Researcher: The target is a Dabb family protein from a Bacteroidota bacterium: MIHHLPEVKKEFLKELTQFIDQVDEIKKVHIGPPADTDREVIDNTYSYNLLLTFESKKEHDIYQEHPAHKKFIENASSLWSKVLVYDSVKK

The starting minibinder is: MRVEITAGSNRDATREAFEVASQERARLQARYGDDVFVVVKQEVEFDPDTGTARATLDFDVERVEPGAEYIADATFELSASADG

Structure prediction before any mutation:
């Protein structure tokens, strides 16, 4: 079976939106490809950026262990060659 | 603190990284109290030359104010694949 990149993107976005829709604790969502910028410090090699915000630590902890999040990892991780995640706190 | 994991697939590496991150976060929160956040950087990448995936996890502890917003920021590099 041969996967084409557009079909891989479609399947990834399907799995991603299914996961997000099931997690009530997520406050805001951004999903997007890299911006059309190209400087030495910019990493624009990724397909999608995902930004999720949470009202507090409690909501983030629930998200982290959520069954929908675990299912997303199980179902979608074969679609990526690389994933990079930063968890942070708003100042 | 840095942890490295090697597995036979991105799925296995990601699953193990998730479990390790969950365990380490719980351990650090038990040590330092509920008002700290464990800052995690996670990277998982498949190496086709070796046929293995590598995950790296970096942990740090940050004191947080009650009610501070939390953020998960991820980038995904997707790949076309051929399954014969």
């Amino acid at each position: 079976m041969i996967h084409h990149l557009p079909e891989v993107k479609k399947e990834f976005l399907k799995e991603l939106t299914q996961f997000i829709d099931q997690v009530d604790e997520i406050k805001k969502v951004h999903i997007g490809p890299p911006a059309d910028t190209d400087r030495e410090v910019i990493d624009n090699t990724y397909s999608y950026n995902l930004l999720l915000t949470f009202e507090s630590k409690k909501e983030h902890d629930i998200y982290q262990e959520h069954p929908a999040h675990k299912k997303f990892i199980e179902n979608a991780s074969s679609l990526w060659s690389k994933v990079l995640v930063y968890d942070s706190v708003k100042k | 603190m840095r942890v490295e994991i090697t597995a036979g697939s991105n799925r296995d590496a990601t699953r193990e990284a998730f479990e390790v991150a969950s365990q380490e976060r719980a351990r650090l929160q038990a040590r330092y109290g509920d008002d700290v956040f464990v800052v995690v950087k996670q990277e998982v990448e498949f190496d086709p030359d070796t046929g293995t995936a590598r995950a790296t996890l970096d942990f740090d502890v940050e004191r947080v104010e009650p009610g501070a917003e939390y953020i998960a920021d991820a980038t995904f590099e997707l790949s076309a694949s051929a399954d014969g």

All structures and binding effects here are computed, with no experimental confirmation.

What does the binder mutation F37H do?

Modeller: It is predicted to be damaging. Histidine keeps Phe37's contacts with target Ser88 and Val89 but loses Asp87, suggesting that the smaller, polar ring covers this strand less well. The starting design remains the baseline.

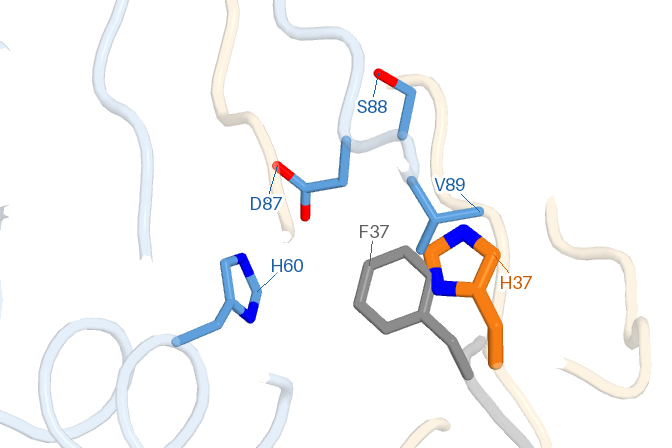
F37H near target Asp87, Ser88 and Val89, with the old side chain gray, the new one orange and target residues blue. Only one of the repeated predictions is pictured each time, with dashes for its possible hydrogen bonds; only those that persist from model to model count as bonds in the text.

Researcher: What about N10L, F18Y and F46W together?

Modeller: The prediction is damaging. Leu10 loses asparagine's hydrogen bond to the target's Trp80 backbone, Tyr18 gains one to its Gln64 backbone, and Trp46 adds no contact. The lost bond may matter, but no mutation is isolated.

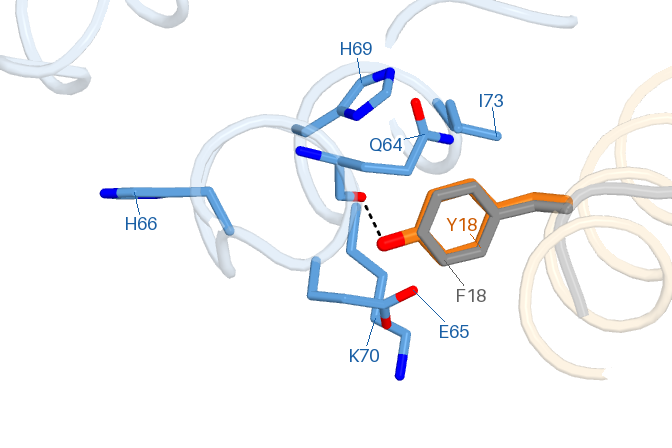
F18Y beside target Gln64, His69, Lys70 and Ile73.

Researcher: And V44E, F46S and S81M?

Modeller: This variant is also predicted to be damaging. Binder positions 44 and 46 keep their strand pairing, and Glu44 adds a hydrogen bond to target Trp80, while Met81 loses the backbone bond to target His3. Placing a charge against the target's nonpolar Val83 may contribute.

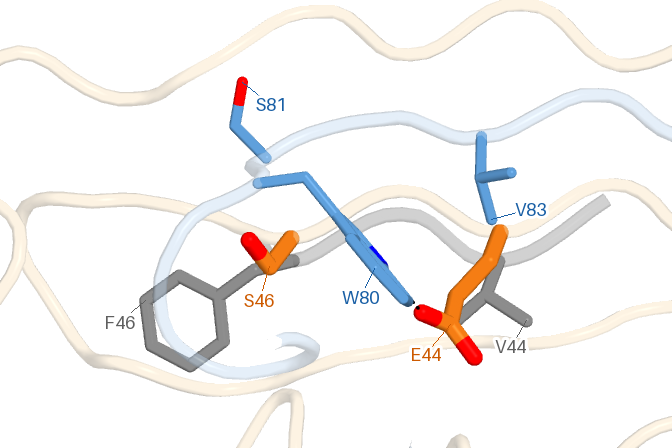
V44E and F46S near target Trp80, Ser81 and Val83.

Researcher: How do R25L and F76L fare?

Modeller: Together they are expected to be damaging. Leu25 loses arginine's contact with target Gln64. Leu76 still meets target Phe12, Trp80 and Val83 but no longer reaches Leu50 or Phe72, possibly underfilling that hydrophobic pocket.

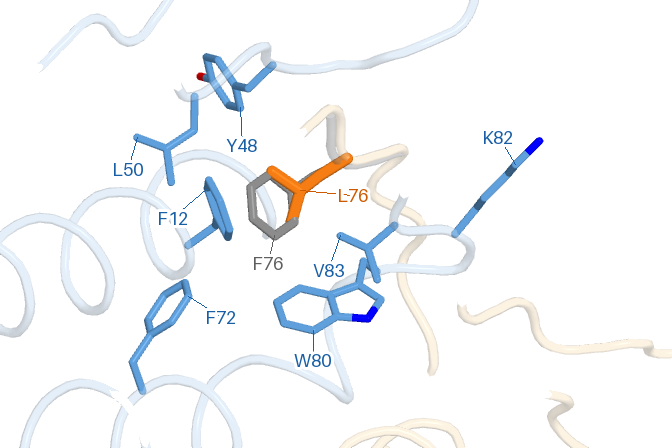
F76L among target Phe12, Leu50, Phe72 and Trp80.

Researcher: What happens with Q42E?

Modeller: It is predicted to be advantageous and enters the baseline. Both residues make the same backbone hydrogen bond with target Val85, so the contacts don't explain the gain.

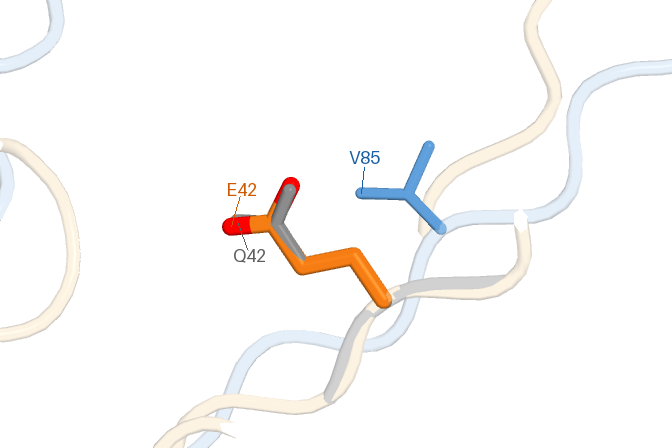
Q42E beside target Val85.

Researcher: And combining T14N, F18Y and I71H?

Modeller: The combination is modelled as advantageous, so all three carry forward. Asn14 trades contact with target Ile73 for Ser77 and Trp80, hydrogen bonding to the latter. Tyr18's hydroxyl bonds to the target's Gln64 backbone, and His71 exchanges contact with target Leu51 for a hydrogen bond to Thr53. These polar partnerships plausibly help, though their shares are unknown.

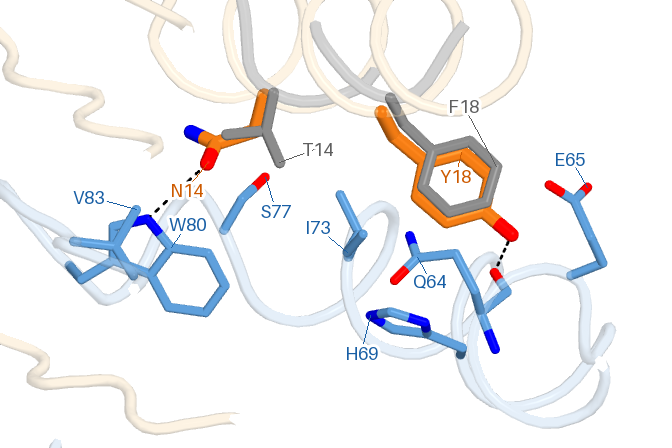
F18Y and T14N near target Gln64, Ile73, Ser77 and Trp80.

Researcher: What if E42Q restores the glutamine?

Modeller: The reversal is predicted to be tolerated, and the baseline keeps Glu42. Backbone pairing with target Val85 persists. Glutamate's earlier advantage may depend on the surrounding sequence.

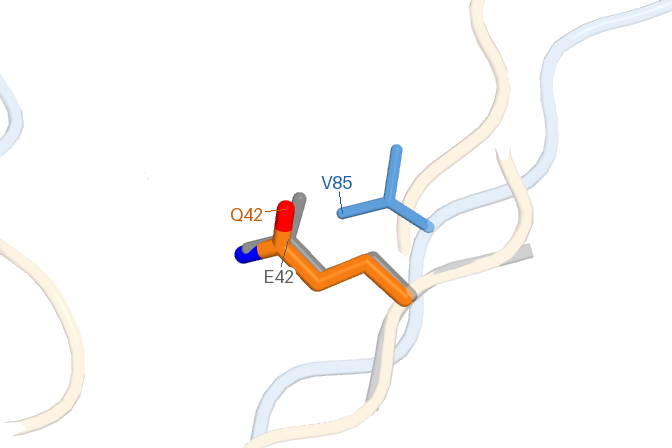
E42Q beside target Val85.

Researcher: What does L78M do?

Modeller: Its predicted effect is neutral, so Leu78 stays. Methionine loses target Tyr48 but retains Val8, Lys9, Phe12, Ser47 and Trp80, consistent with one hydrophobic side chain standing in for another.

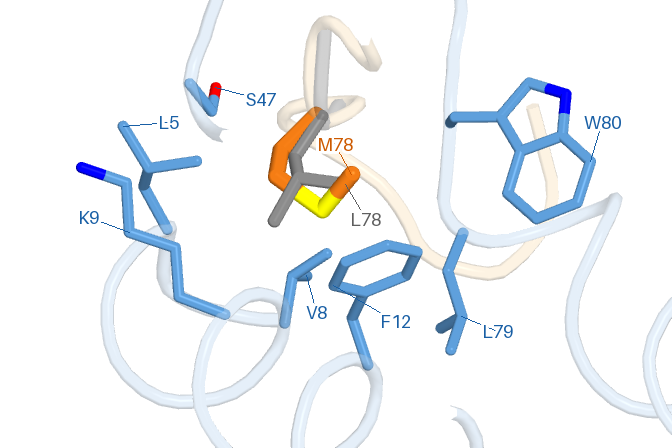
L78M among target Val8, Lys9, Phe12 and Trp80.

Researcher: How about H71F with E77Q?

Modeller: The pair is predicted to be tolerated, leaving the baseline unchanged. Phe71 gives up the hydrogen bond to target Thr53 while reaching Leu51, Val89 and Lys90. Gln77 adds hydrogen bonds to target Thr45. Gains and losses may balance.

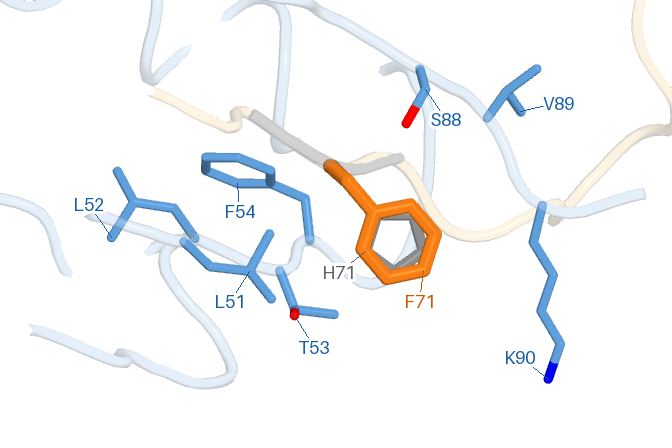
H71F near target Leu51, Thr53, Val89 and Lys90.

Researcher: And Y18E with R25M?

Modeller: That is predicted to be severely damaging. Tyr18 lies against target Gln64, His69, Lys70 and Ile73, whereas glutamate touches only Ile73. Met25 also loses target Gln64, and binder Asn14 loses its bond to target Trp80. Together, the mutations appear to loosen the binder helix's hold.

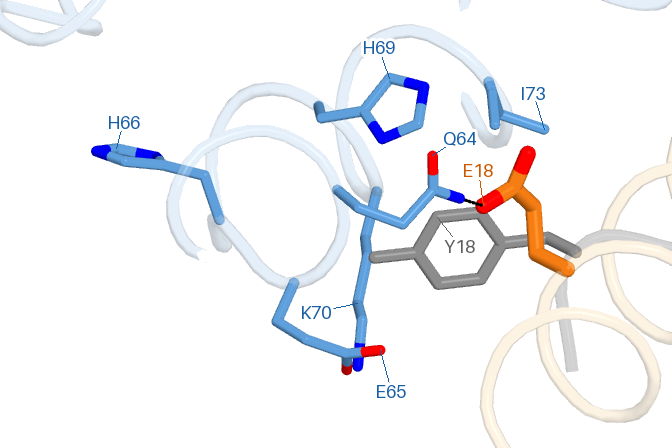
Y18E beside target Gln64, His69, Lys70 and Ile73.

Researcher: What about Y70M?

Modeller: It is expected to be tolerated, and is not adopted. Methionine preserves the backbone bond to target Phe54 and the contacts with Ser56, Lys57, His60 and Val89, so the aromatic ring seems dispensable.

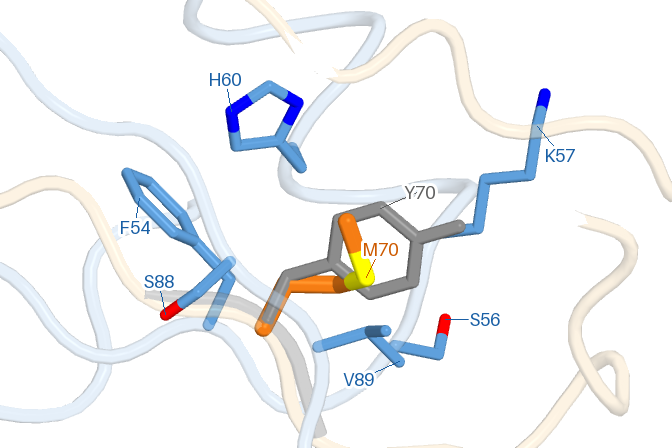
Y70M among target Phe54, Lys57, His60 and Val89.

Researcher: What comes of E43L and A72I?

Modeller: They are predicted to be advantageous and join the baseline. Leu43 forfeits a salt bridge to target Lys82 but still rests against it and Leu84. Ile72 keeps alanine's backbone bond to target Leu52 and extends to Phe54, His60 and Tyr63. Filling that aromatic recess is a plausible benefit, though neither mutation appears alone.

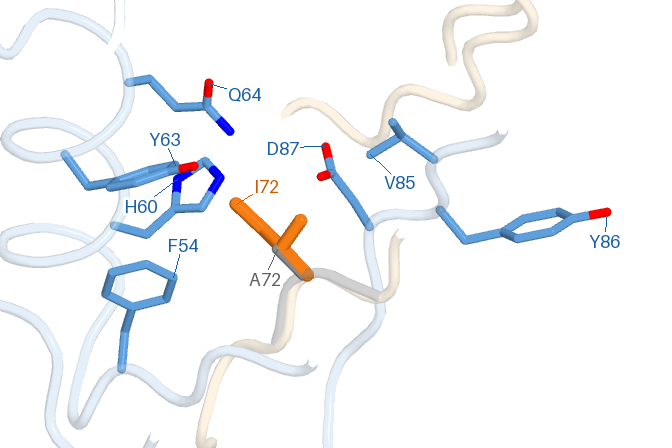
A72I near target Phe54, His60 and Tyr63.

Researcher: And E42I, H71T and T75I?

Modeller: The predicted result is neutral, and none is kept. Thr71 touches target Leu51 instead of bonding to Thr53, while Ile75 retains target Tyr46 but loses Asn49. All three positions preserve their backbone hydrogen bonds, which may matter more than these side chains.

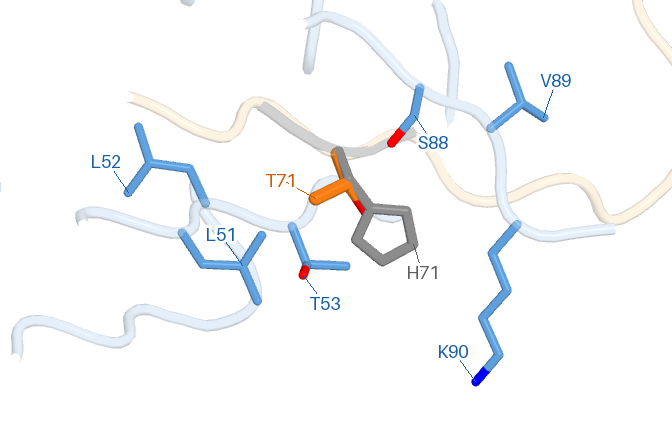
H71T near target Leu51, Thr53 and Ser88.

Researcher: How do Y18V, H71Y and A74L fare?

Modeller: This variant is modelled as damaging. Tyr71 spreads across more of the target's sheet, and Leu74 adds contacts with target Leu50 and Val85. Val18, however, loses target Gln64, His69 and Lys70, keeping only Ile73. The resemblance to Y18E points toward the missing ring, although crowding by the larger residues remains possible.

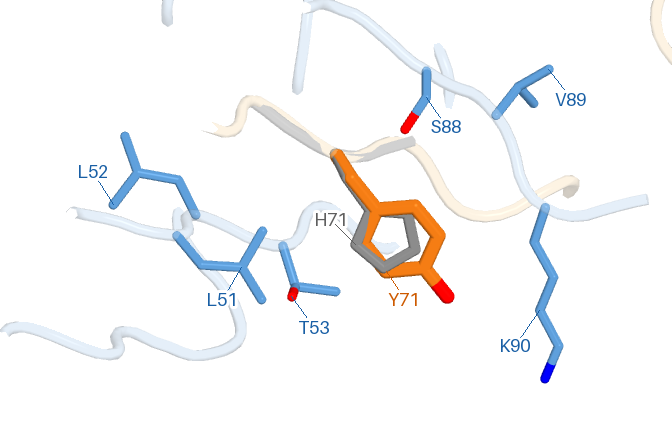
H71Y near target Leu51, Thr53, Val89 and Lys90.

Researcher: What happens with L78A?

Modeller: It is predicted to be tolerated, though leucine stays. Alanine keeps the backbone's hydrogen bond to target Ser47 but sheds all of leucine's packing, including Val8, Phe12 and Trp80. The contacts don't explain why that costs so little.

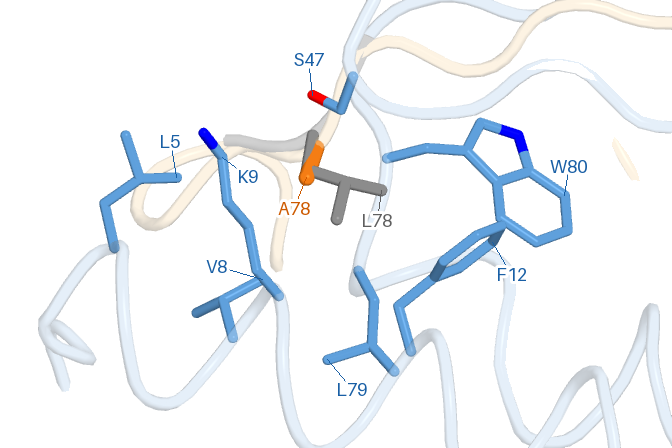
L78A near target Val8, Phe12, Ser47 and Trp80.

Researcher: And V40Y with A68H?

Modeller: The prediction is neutral, so the baseline stands. Tyr40, like valine, engages target Asp87 through its backbone. His68 meets target Val89 and Lys91 where alanine makes little contact, but binder Arg25 and Glu65 lose salt bridges to the target, perhaps cancelling any gain.

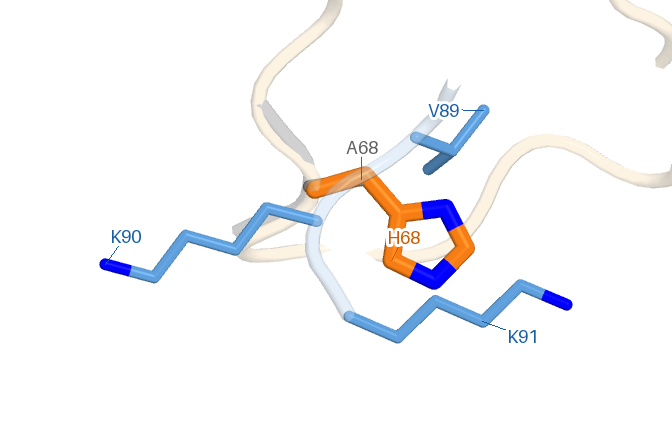
A68H beside target Val89, Lys90 and Lys91.

Researcher: What about N14D and K41H?

Modeller: The pair is predicted to be damaging. Asp14 retains asparagine's contacts with target Ser77 and Trp80, and His41 adds target Leu84 to Tyr86, so local contacts give no clear reason. Both mutations make the binder more negative, which may be unfavorable. Elsewhere, binder Arg11 loses a hydrogen bond to target Ser78, and binder Glu65 a salt bridge to target Lys91.

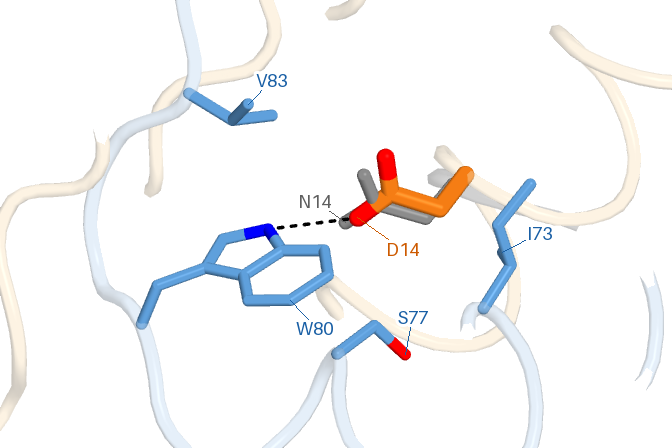
N14D near target Ile73, Ser77 and Trp80.

Researcher: What does N10Q do?

Modeller: It is expected to be tolerated, and Asn10 stays. The longer amide keeps the hydrogen bond to the target's Trp80 backbone and adds one to Ser81. Binder Phe76 and Leu78 lose some packing, which may offset that.

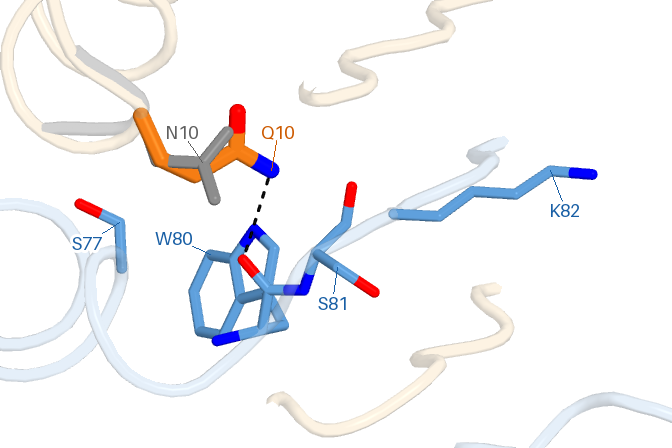
N10Q beside target Trp80 and Ser81.

Researcher: Which design is best overall?

Modeller: The one carrying T14N, F18Y, Q42E, E43L, I71H and A72I, predicted to bind far better than the start: MRVEITAGSNRDANREAYEVASQERARLQARYGDDVFVVVKELVEFDPDTGTARATLDFDVERVEPGAEYHIDATFELSASADG

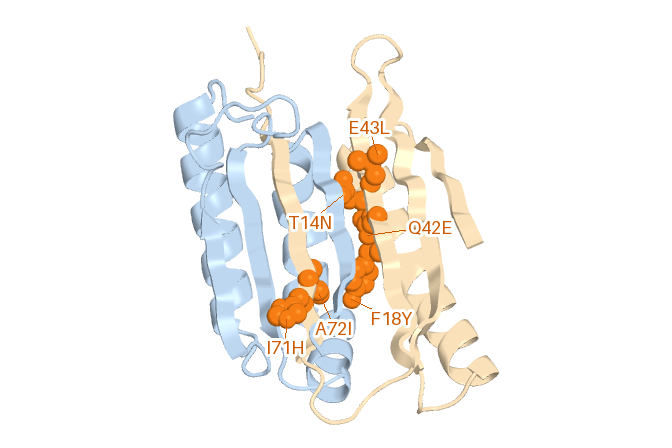
The final complex, with the target pale blue, the binder pale orange and the mutated side chains as orange spheres.

Researcher: What does this target want from a binder?

Modeller: The predictions favor two binder strands, around positions 40–46 and 69–78, pairing with the target's backbone, plus a helix covering the target from Gln64 to Trp80.

On that helix, they favor an aromatic residue at 18, neutral amides at 10 and 14 near target Trp80, and Arg25 reaching target Gln64. On the binder strands, they favor Phe37, Phe76 in the hydrophobic pocket, and Ile72 in the aromatic recess together with Leu43. Most of these preferences are inferred from combined mutations. Binder positions 42, 70, 71 and 78 accept varied side chains while their backbone bonds persist.

The predictions argue against shrinking the binder's rings at 18, 37 or 76, replacing Arg25 with a nonpolar residue and, tentatively, placing acids at 14 or 44 near target Trp80. Extra contacts alone do not reliably improve predicted binding.